# Fitting a minibinder to an Azospirillum ribbon-helix-helix protein

One phenylalanine stands out at this site, an aromatic ring on a helix with a histidine-bearing loop to one side and an arginine-rich helix to the other. It belongs to our target, a ribbon-helix-helix domain-containing protein from Azospirillum lipoferum. Every structure and binding effect here is a computational prediction, with nothing measured.

Here is the target: MKSSIVPVLCPAHQRLHHRVVIAGRHTGMALEAAFWRALRDIAVREGTTVDALCTDINRRRGSAPLPTSVRVFVVSYYRQATPALQTNSASDSASLSQDLLKEALEAMIQPDTPISGKHH

And here is the starting minibinder, 64 residues long: SEEEVVEALRRILSEDAESDEEAKEFAREFKEEVVEALRKAGKEDLAEKVEKLFEKVIELLESQ

Structure prediction before any mutation:
Amino acid sequence: MKSSIVPVLCPAHQRLHHRVVIAGRHTGMALEAAFWRALRDIAVREGTTVDALCTDINRRRGSAPLPTSVRVFVVSYYRQATPALQTNSASDSASLSQDLLKEALEAMIQPDTPISGKHH
Amino acid sequence: SEEEVVEALRRILSEDAESDEEAKEFAREFKEEVVEALRKAGKEDLAEKVEKLFEKVIELLESQ
């Protein structure tokens, strides 16, 4: 209730500090208004919450910082969720939004080298 | 299509900006960070596509 959505009249580059709930814990994160708005829009489109998105992103970020991982997620989502998937030849029909979300989240992951490659 | 992606990104990156230069500077910073992160993850093809998307976003911002 007190953690309202990003104010409408806030420049895209304006850094805003919000608390998100990640796995049941309040986590403070500073992101530009553009990314808070994008997370909100994606959450609405996918029928989920910003907290749930950030939880999924955090789980998959590996060694990358969370804010960086959010930014990668946002770009990956819009690139994959937009018009190429609205055509009649969409690759996955009924589960597109779920697969798109999963693939956008996986774009941030380095499964071969979870830490700068020093462990392999 | 790609045009719809470009427009979505342009809107996100330029919303409530005080000037076109402000929005362009932010778009460049965002591009560099995301492209670098994708290349470090070994996602070179995606990094290139993202870079081209941002170039188009910046072009749209310059046309104002």

That ring is the target's Phe35, and the binder's second helix lies across it. The binder's first loop meets target residues 9 to 13 and Arg37, while its first and third helices reach the target helix carrying Val75 and Arg79. A script chooses the mutations, and we compare each variant with the running best.

## 1. E15Q+D16N

A quick pass on E15Q+D16N suggests it hurts binding badly. The binder's loop residues Glu15 and Asp16 both form salt bridges with target Arg37, and amides keep their shapes but remove their charges. The variant cannot be placed reliably on the target. Lost attraction to Arg37 is a plausible cause, though we cannot say which mutation matters.

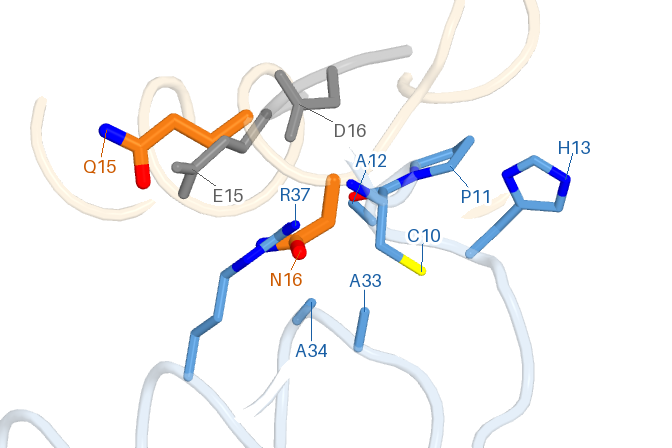
E15Q+D16N overlaid on the earlier pose near target Cys10, Ala12 and Arg37, with old side chains gray, new ones orange and target residues blue. Here and below, any dashes link polar atoms that lie close in one sampled model; some don't hold up in repeat predictions, and the text doesn't count them.

## 2. I12V+D16Q

With I12V+D16Q, predicted binding weakens sharply. Ile12, on the binder's first helix, rests against target Ala34 and Tyr78, and valine is a carbon shorter. Binder Asp16 hydrogen-bonds to the backbone of target Cys10, and glutamine, longer and neutral, may suit neither that bond nor Arg37. No dependable complex emerges to tell us more.

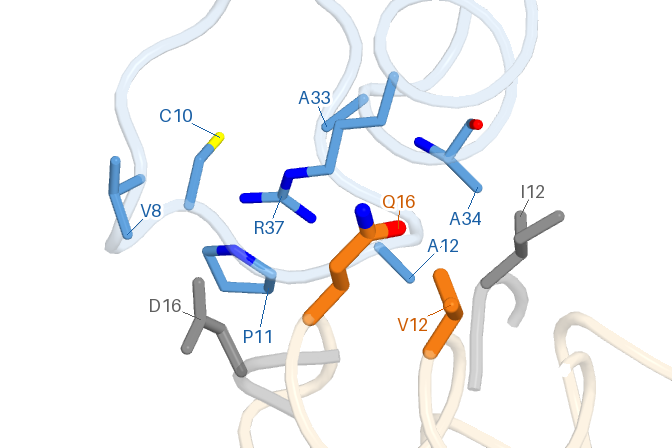
I12V+D16Q overlaid on the earlier pose, with target Cys10, Ala34 and Arg37.

## 3. E15I+D16W

Here's the takeaway for E15I+D16W: modelled binding deteriorates severely. Two hydrophobic side chains replace the binder's acidic pair beside target Arg37, and the docking becomes uncertain. Neither can make a salt bridge, and tryptophan may also be too bulky for the space Asp16 occupies.

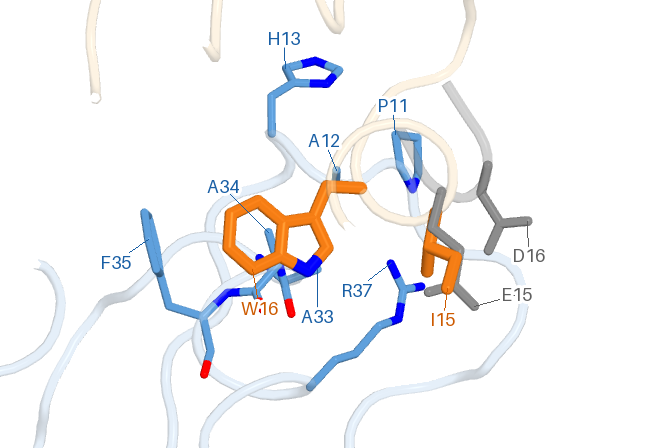
E15I+D16W overlaid on the earlier pose, with target Ala12, Ala34 and Arg37.

## 4. I12F+K40L

Predicted binding to the target under I12F+K40L is heavily impaired. Lys40, on the binder's second helix, has no lasting contact with the target, so suspicion falls on the ring at binder position 12, which may crowd target Ala34 and Tyr78. That is only an inference, since the variant has no trustworthy pose.

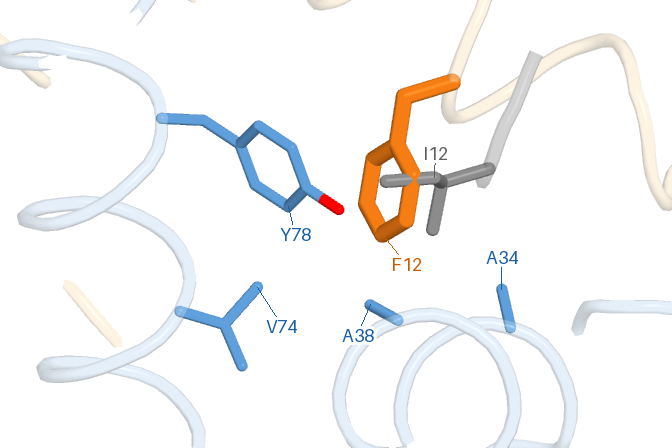
I12F with target Ala34, Ala38, Val74 and Tyr78.

## 5. A37Y+V50F

For the A37Y+V50F variant, the computed affinity declines steeply. The binder's Ala37, on its second helix, just brushes target Thr68 and Val72, and its Val50, on the third, sits against target Val75. Two large rings in place of small side chains might hold the surfaces apart, and no convincing binding mode is found.

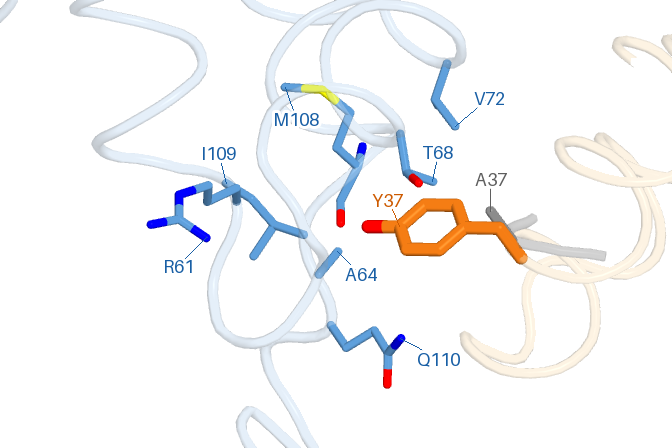
A37Y overlaid on the earlier pose, with target Thr68, Val72 and Ile109.

## 6. E15V+E33R

At a glance, E15V+E33R looks very damaging to predicted binding. Glu33, on the binder's second helix, hydrogen-bonds to target Thr68 and pairs with target Arg71. Arginine there would bring two positive charges together, while valine at binder position 15 gives up a salt bridge to Arg37. The modelling leaves the binder's position unresolved.

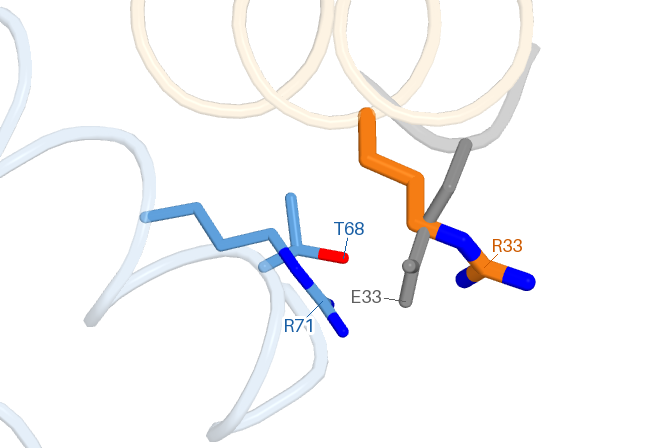
E33R with target Thr68 and Arg71.

## 7. I12F+E33N

With I12F+E33N, we expect binding to weaken greatly. The binder again carries a ring at position 12, and its Glu33 becomes a shorter, neutral residue that cannot form the salt bridge to target Arg71. Again there is no reliable complex. Both I12F variants fare badly, but each has a second mutation that could be responsible.

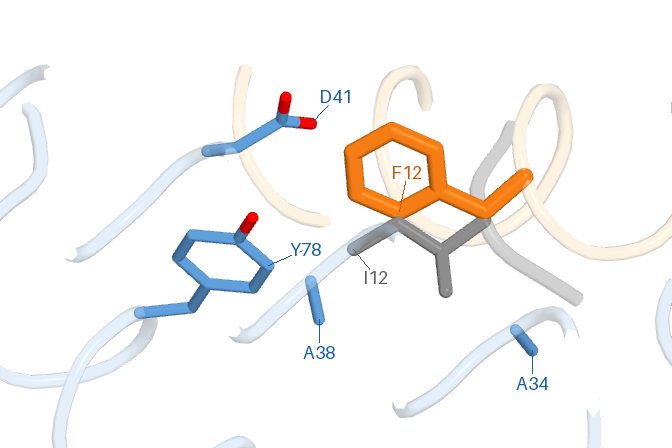
I12F overlaid on the earlier pose, with target Ala34, Ala38, Asp41 and Tyr78.

## 8. F30E+F54R

The takeaway for F30E+F54R is that computed binding deteriorates drastically. Binder Phe30, on the second helix, lies against target Phe35, Arg71 and Val75, and binder Phe54, on the third, also touches Val75. Burying charges against such a greasy patch is usually costly, which may be why this variant finds no clear place to sit.

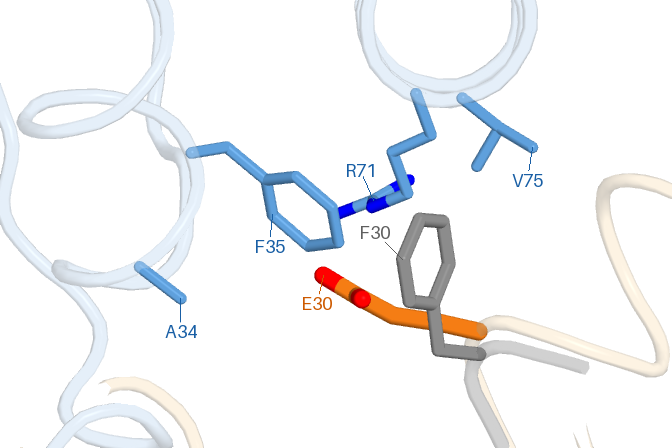
F30E overlaid on the earlier pose, with target Phe35, Arg71 and Val75.

## 9. F26D+K43R

Under F26D+K43R, modelled binding is severely impaired. Phe26, on the binder's second helix, nestles among target Ala12, His13, Glu32, Ala34 and Phe35. Aspartate would leave that space underfilled and put an acid near Glu32. The conservative change at binder Lys43, a loop residue grazing target Glu106, Ala107 and Ile109, seems the less likely reason that the pose is no longer credible.

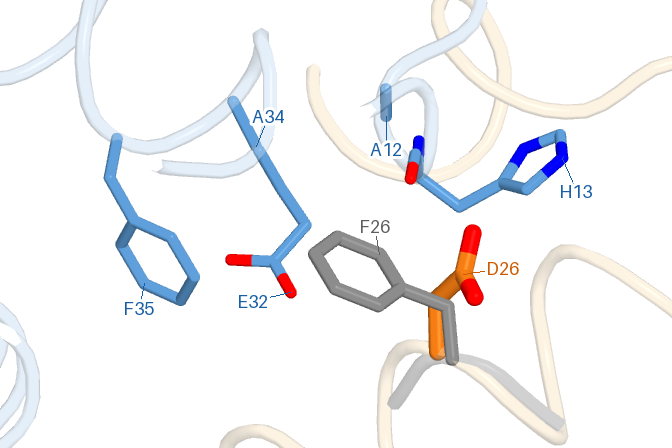
F26D overlaid on the earlier pose, with target His13, Glu32 and Phe35.

## 10. D16W+L46E

For D16W+L46E, the predicted affinity falls a long way. Tryptophan removes the binder's Asp16 salt bridge to target Arg37. On the binder's third helix, Leu46 leans on target Arg79, and although glutamate could in principle pair with that arginine, no dependable complex forms. The starting design is still the running best.

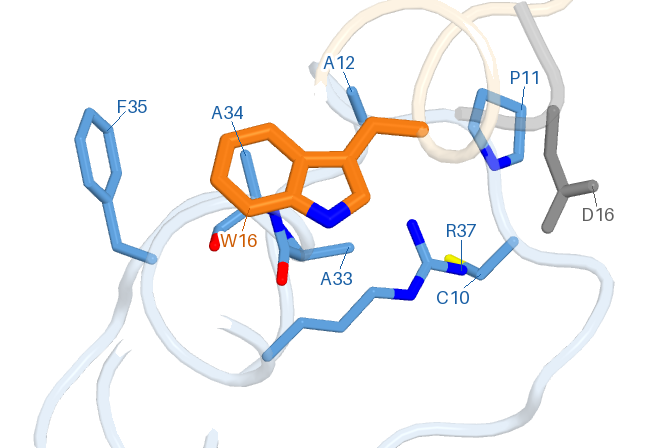
D16W overlaid on the earlier pose, with target Cys10, Ala12 and Arg37.

## 11. A17Q+F30I

A quick pass on A17Q+F30I predicts that it helps binding greatly. Ala17, in the binder's first loop, hardly reaches target Pro11, whereas glutamine lies against target Ala12 and His13 and hydrogen-bonds to the histidine. Binder Ile30 keeps the hydrophobic contact with target Phe35 but gives up those with Arg71 and Val75.

The new hydrogen bond is an appealing explanation, yet the smaller isoleucine could also seat the helix better. We carry both mutations forward in the new running best.

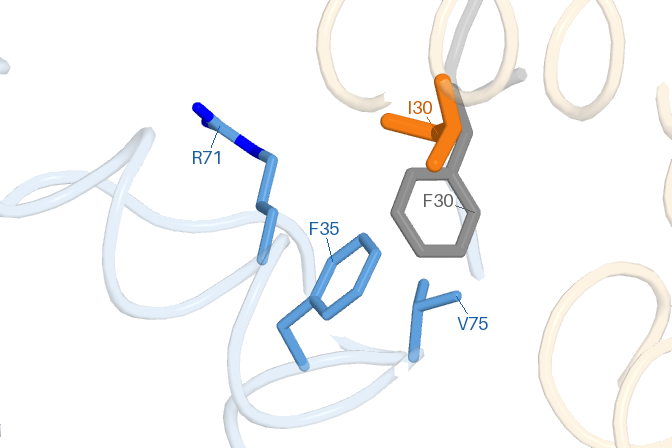
F30I with target Phe35, Arg71 and Val75.

## 12. E4Y+E15R

With E4Y+E15R, predicted binding improves. Tyr4, on the binder's first helix, touches target Gln86 as glutamate did. Binder Arg15 keeps the backbone-to-backbone hydrogen bond with target Ala12 and still lies against Arg37, but a salt bridge becomes a meeting of like charges. Meanwhile, binder Asp16 regains its bond to the target's Cys10 backbone, which had lapsed in the running best.

The contacts do not fully explain the gain, but they suggest that position 15 need not be acidic. Both mutations join the running best.

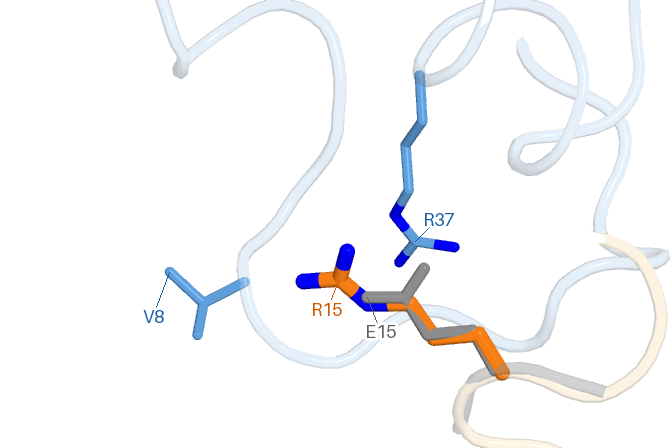
E15R with target Val8 and Arg37.

## 13. I30L+L53F

Here's the takeaway for I30L+L53F: expected binding deteriorates sharply. Binder Ile30 touches target Phe35, and Leu53, on the binder's third helix, touches target Arg79. Both replacements stay hydrophobic, yet the variant cannot be docked with any certainty. Altered branching or added bulk may spoil the fit, but we have no new contacts to check.

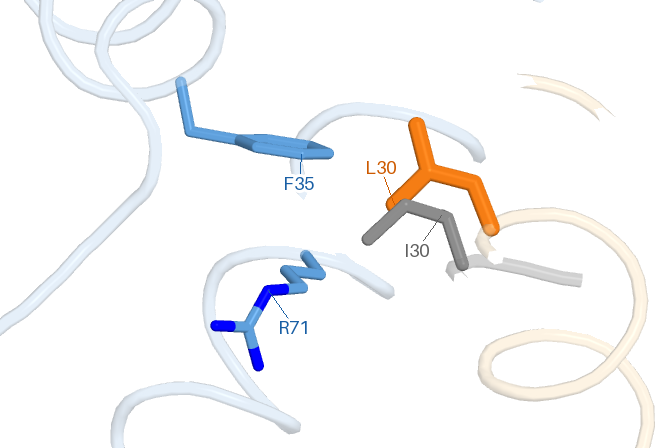
I30L with target Phe35 and Arg71.

## 14. F26M+L38I

Binding under F26M+L38I is predicted to be strongly impaired. Binder Met26 still reaches target Ala12, His13 and Glu32, but loses Ala34 and Phe35. Ile38, on the binder's second helix, touches target Val72 as leucine did. The binder shifts, and its loop loses the hydrogen bonds to the target's Ala12 and Cys10 backbone, along with the contact to target Leu9. A rigid ring at position 26 may help hold that loop in register.

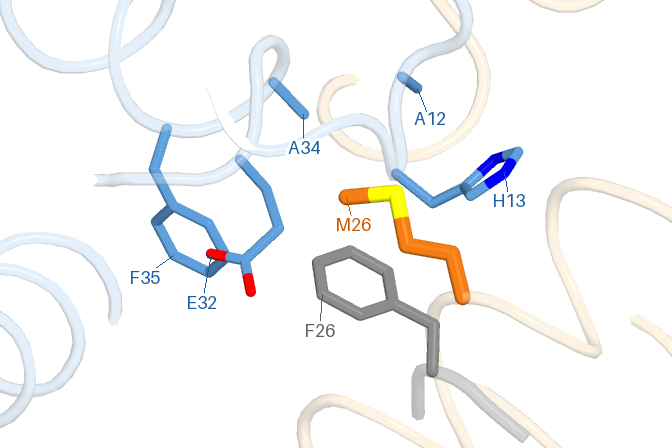
F26M with target Ala12, His13, Glu32, Ala34 and Phe35.

## 15. F26Y+V50I

For the F26Y+V50I variant, the computed affinity holds about steady. Like methionine, binder Tyr26 loses target Ala34 and Phe35, but it keeps a ring and hydrogen-bonds to target Glu32. Binder Ile50 adds target Arg79 to its Val75 contact, and binder Leu13 now touches target Phe35. Gains and losses may cancel, and the running best stays as it is.

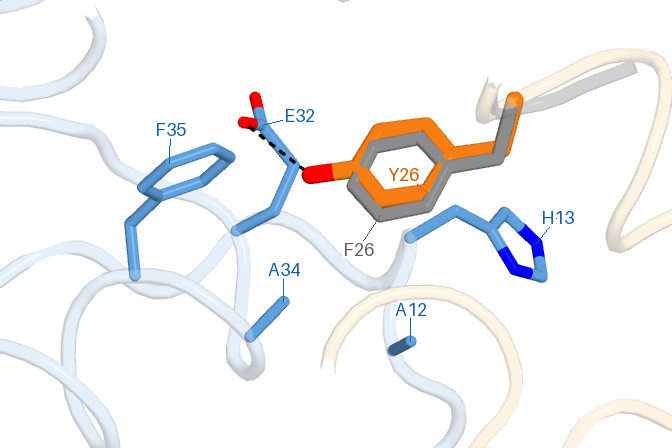
F26Y with target Ala12, His13, Glu32, Ala34 and Phe35.

## 16. E22S+A37L

On a quick pass, E22S+A37L seems roughly binding-neutral in the prediction. In the running best, Glu22 on the binder's second helix only skims target His13, and serine does likewise. Binder Leu37 makes fuller contact than alanine, settling against target Ala64, Thr68 and Val72. There appears to be room here, but the pair brings no clear gain and we leave it behind.

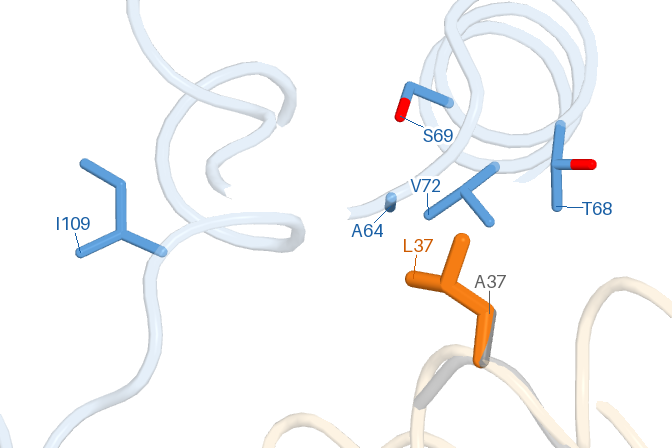
A37L with target Ala64, Thr68 and Val72.

## 17. Y4R+Q17M

With Y4R+Q17M, modelled binding weakens considerably. Binder Arg4 adds a hydrogen bond to target Gln86, while binder Met17 stays against target Ala12 and His13 but loses the bond to the histidine. The binder moves, bringing its Leu9 onto target Val75, its Leu13 onto Phe35 and its Arg15 into a salt bridge with Asp41.

As with F26M+L38I, the loop lets go of target Leu9 and the backbone of Cys10 and Ala12. The new contacts apparently cannot make up for that.

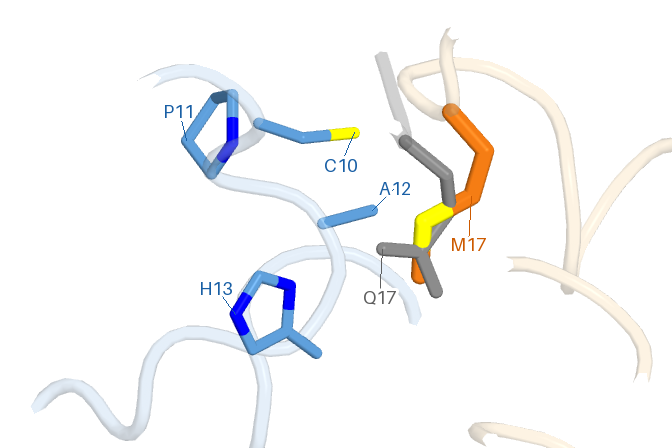
Q17M with target Cys10, Pro11, Ala12 and His13.

## What the target wants

The best design overall comes from variant 12 and carries E4Y+E15R+A17Q+F30I. It is predicted to bind far better than the start, with a confidently modelled interface.

Here is its sequence: SEEYVVEALRRILSRDQESDEEAKEFAREIKEEVVEALRKAGKEDLAEKVEKLFEKVIELLESQ

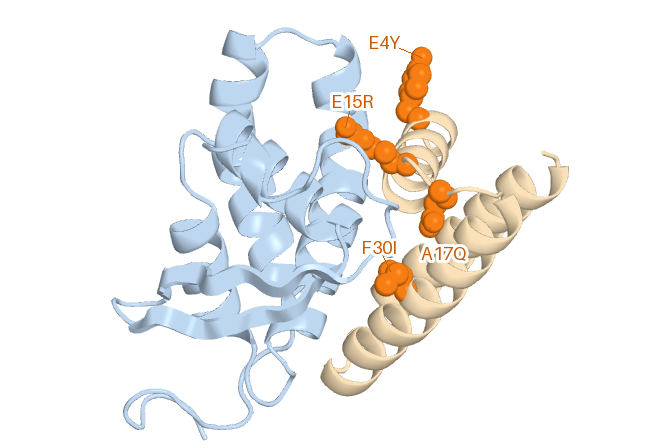
The final complex, with the target pale blue, the binder pale orange and side chains that differ from the start as orange spheres.

Every variant changes two residues, so what we say of single positions is inference. The predictions favor a binder loop held against target residues 9 to 13. That means a backbone hydrogen bond from binder position 15, whose side chain can be arginine, a short acid at 16 for target Cys10 and Arg37, and glutamine at 17 for target His13.

On the binder's second helix, they favor an aromatic ring at 26, isoleucine at 30 against target Phe35, and glutamate at 33 for target Thr68 and Arg71. Elsewhere on the binder, they favor keeping Tyr4 by target Gln86, Ile12 by Tyr78, and the hydrophobic residues at 46, 50, 53 and 54 along Val75 and Arg79.

They argue against replacing the binder's Asp16 or Glu33, putting charges at 26, 30, 46 or 54, and adding rings at 12, 37, 50 or 53. They also disfavor any shift that buys new contacts at the cost of the loop's hydrogen bonds to the target backbone.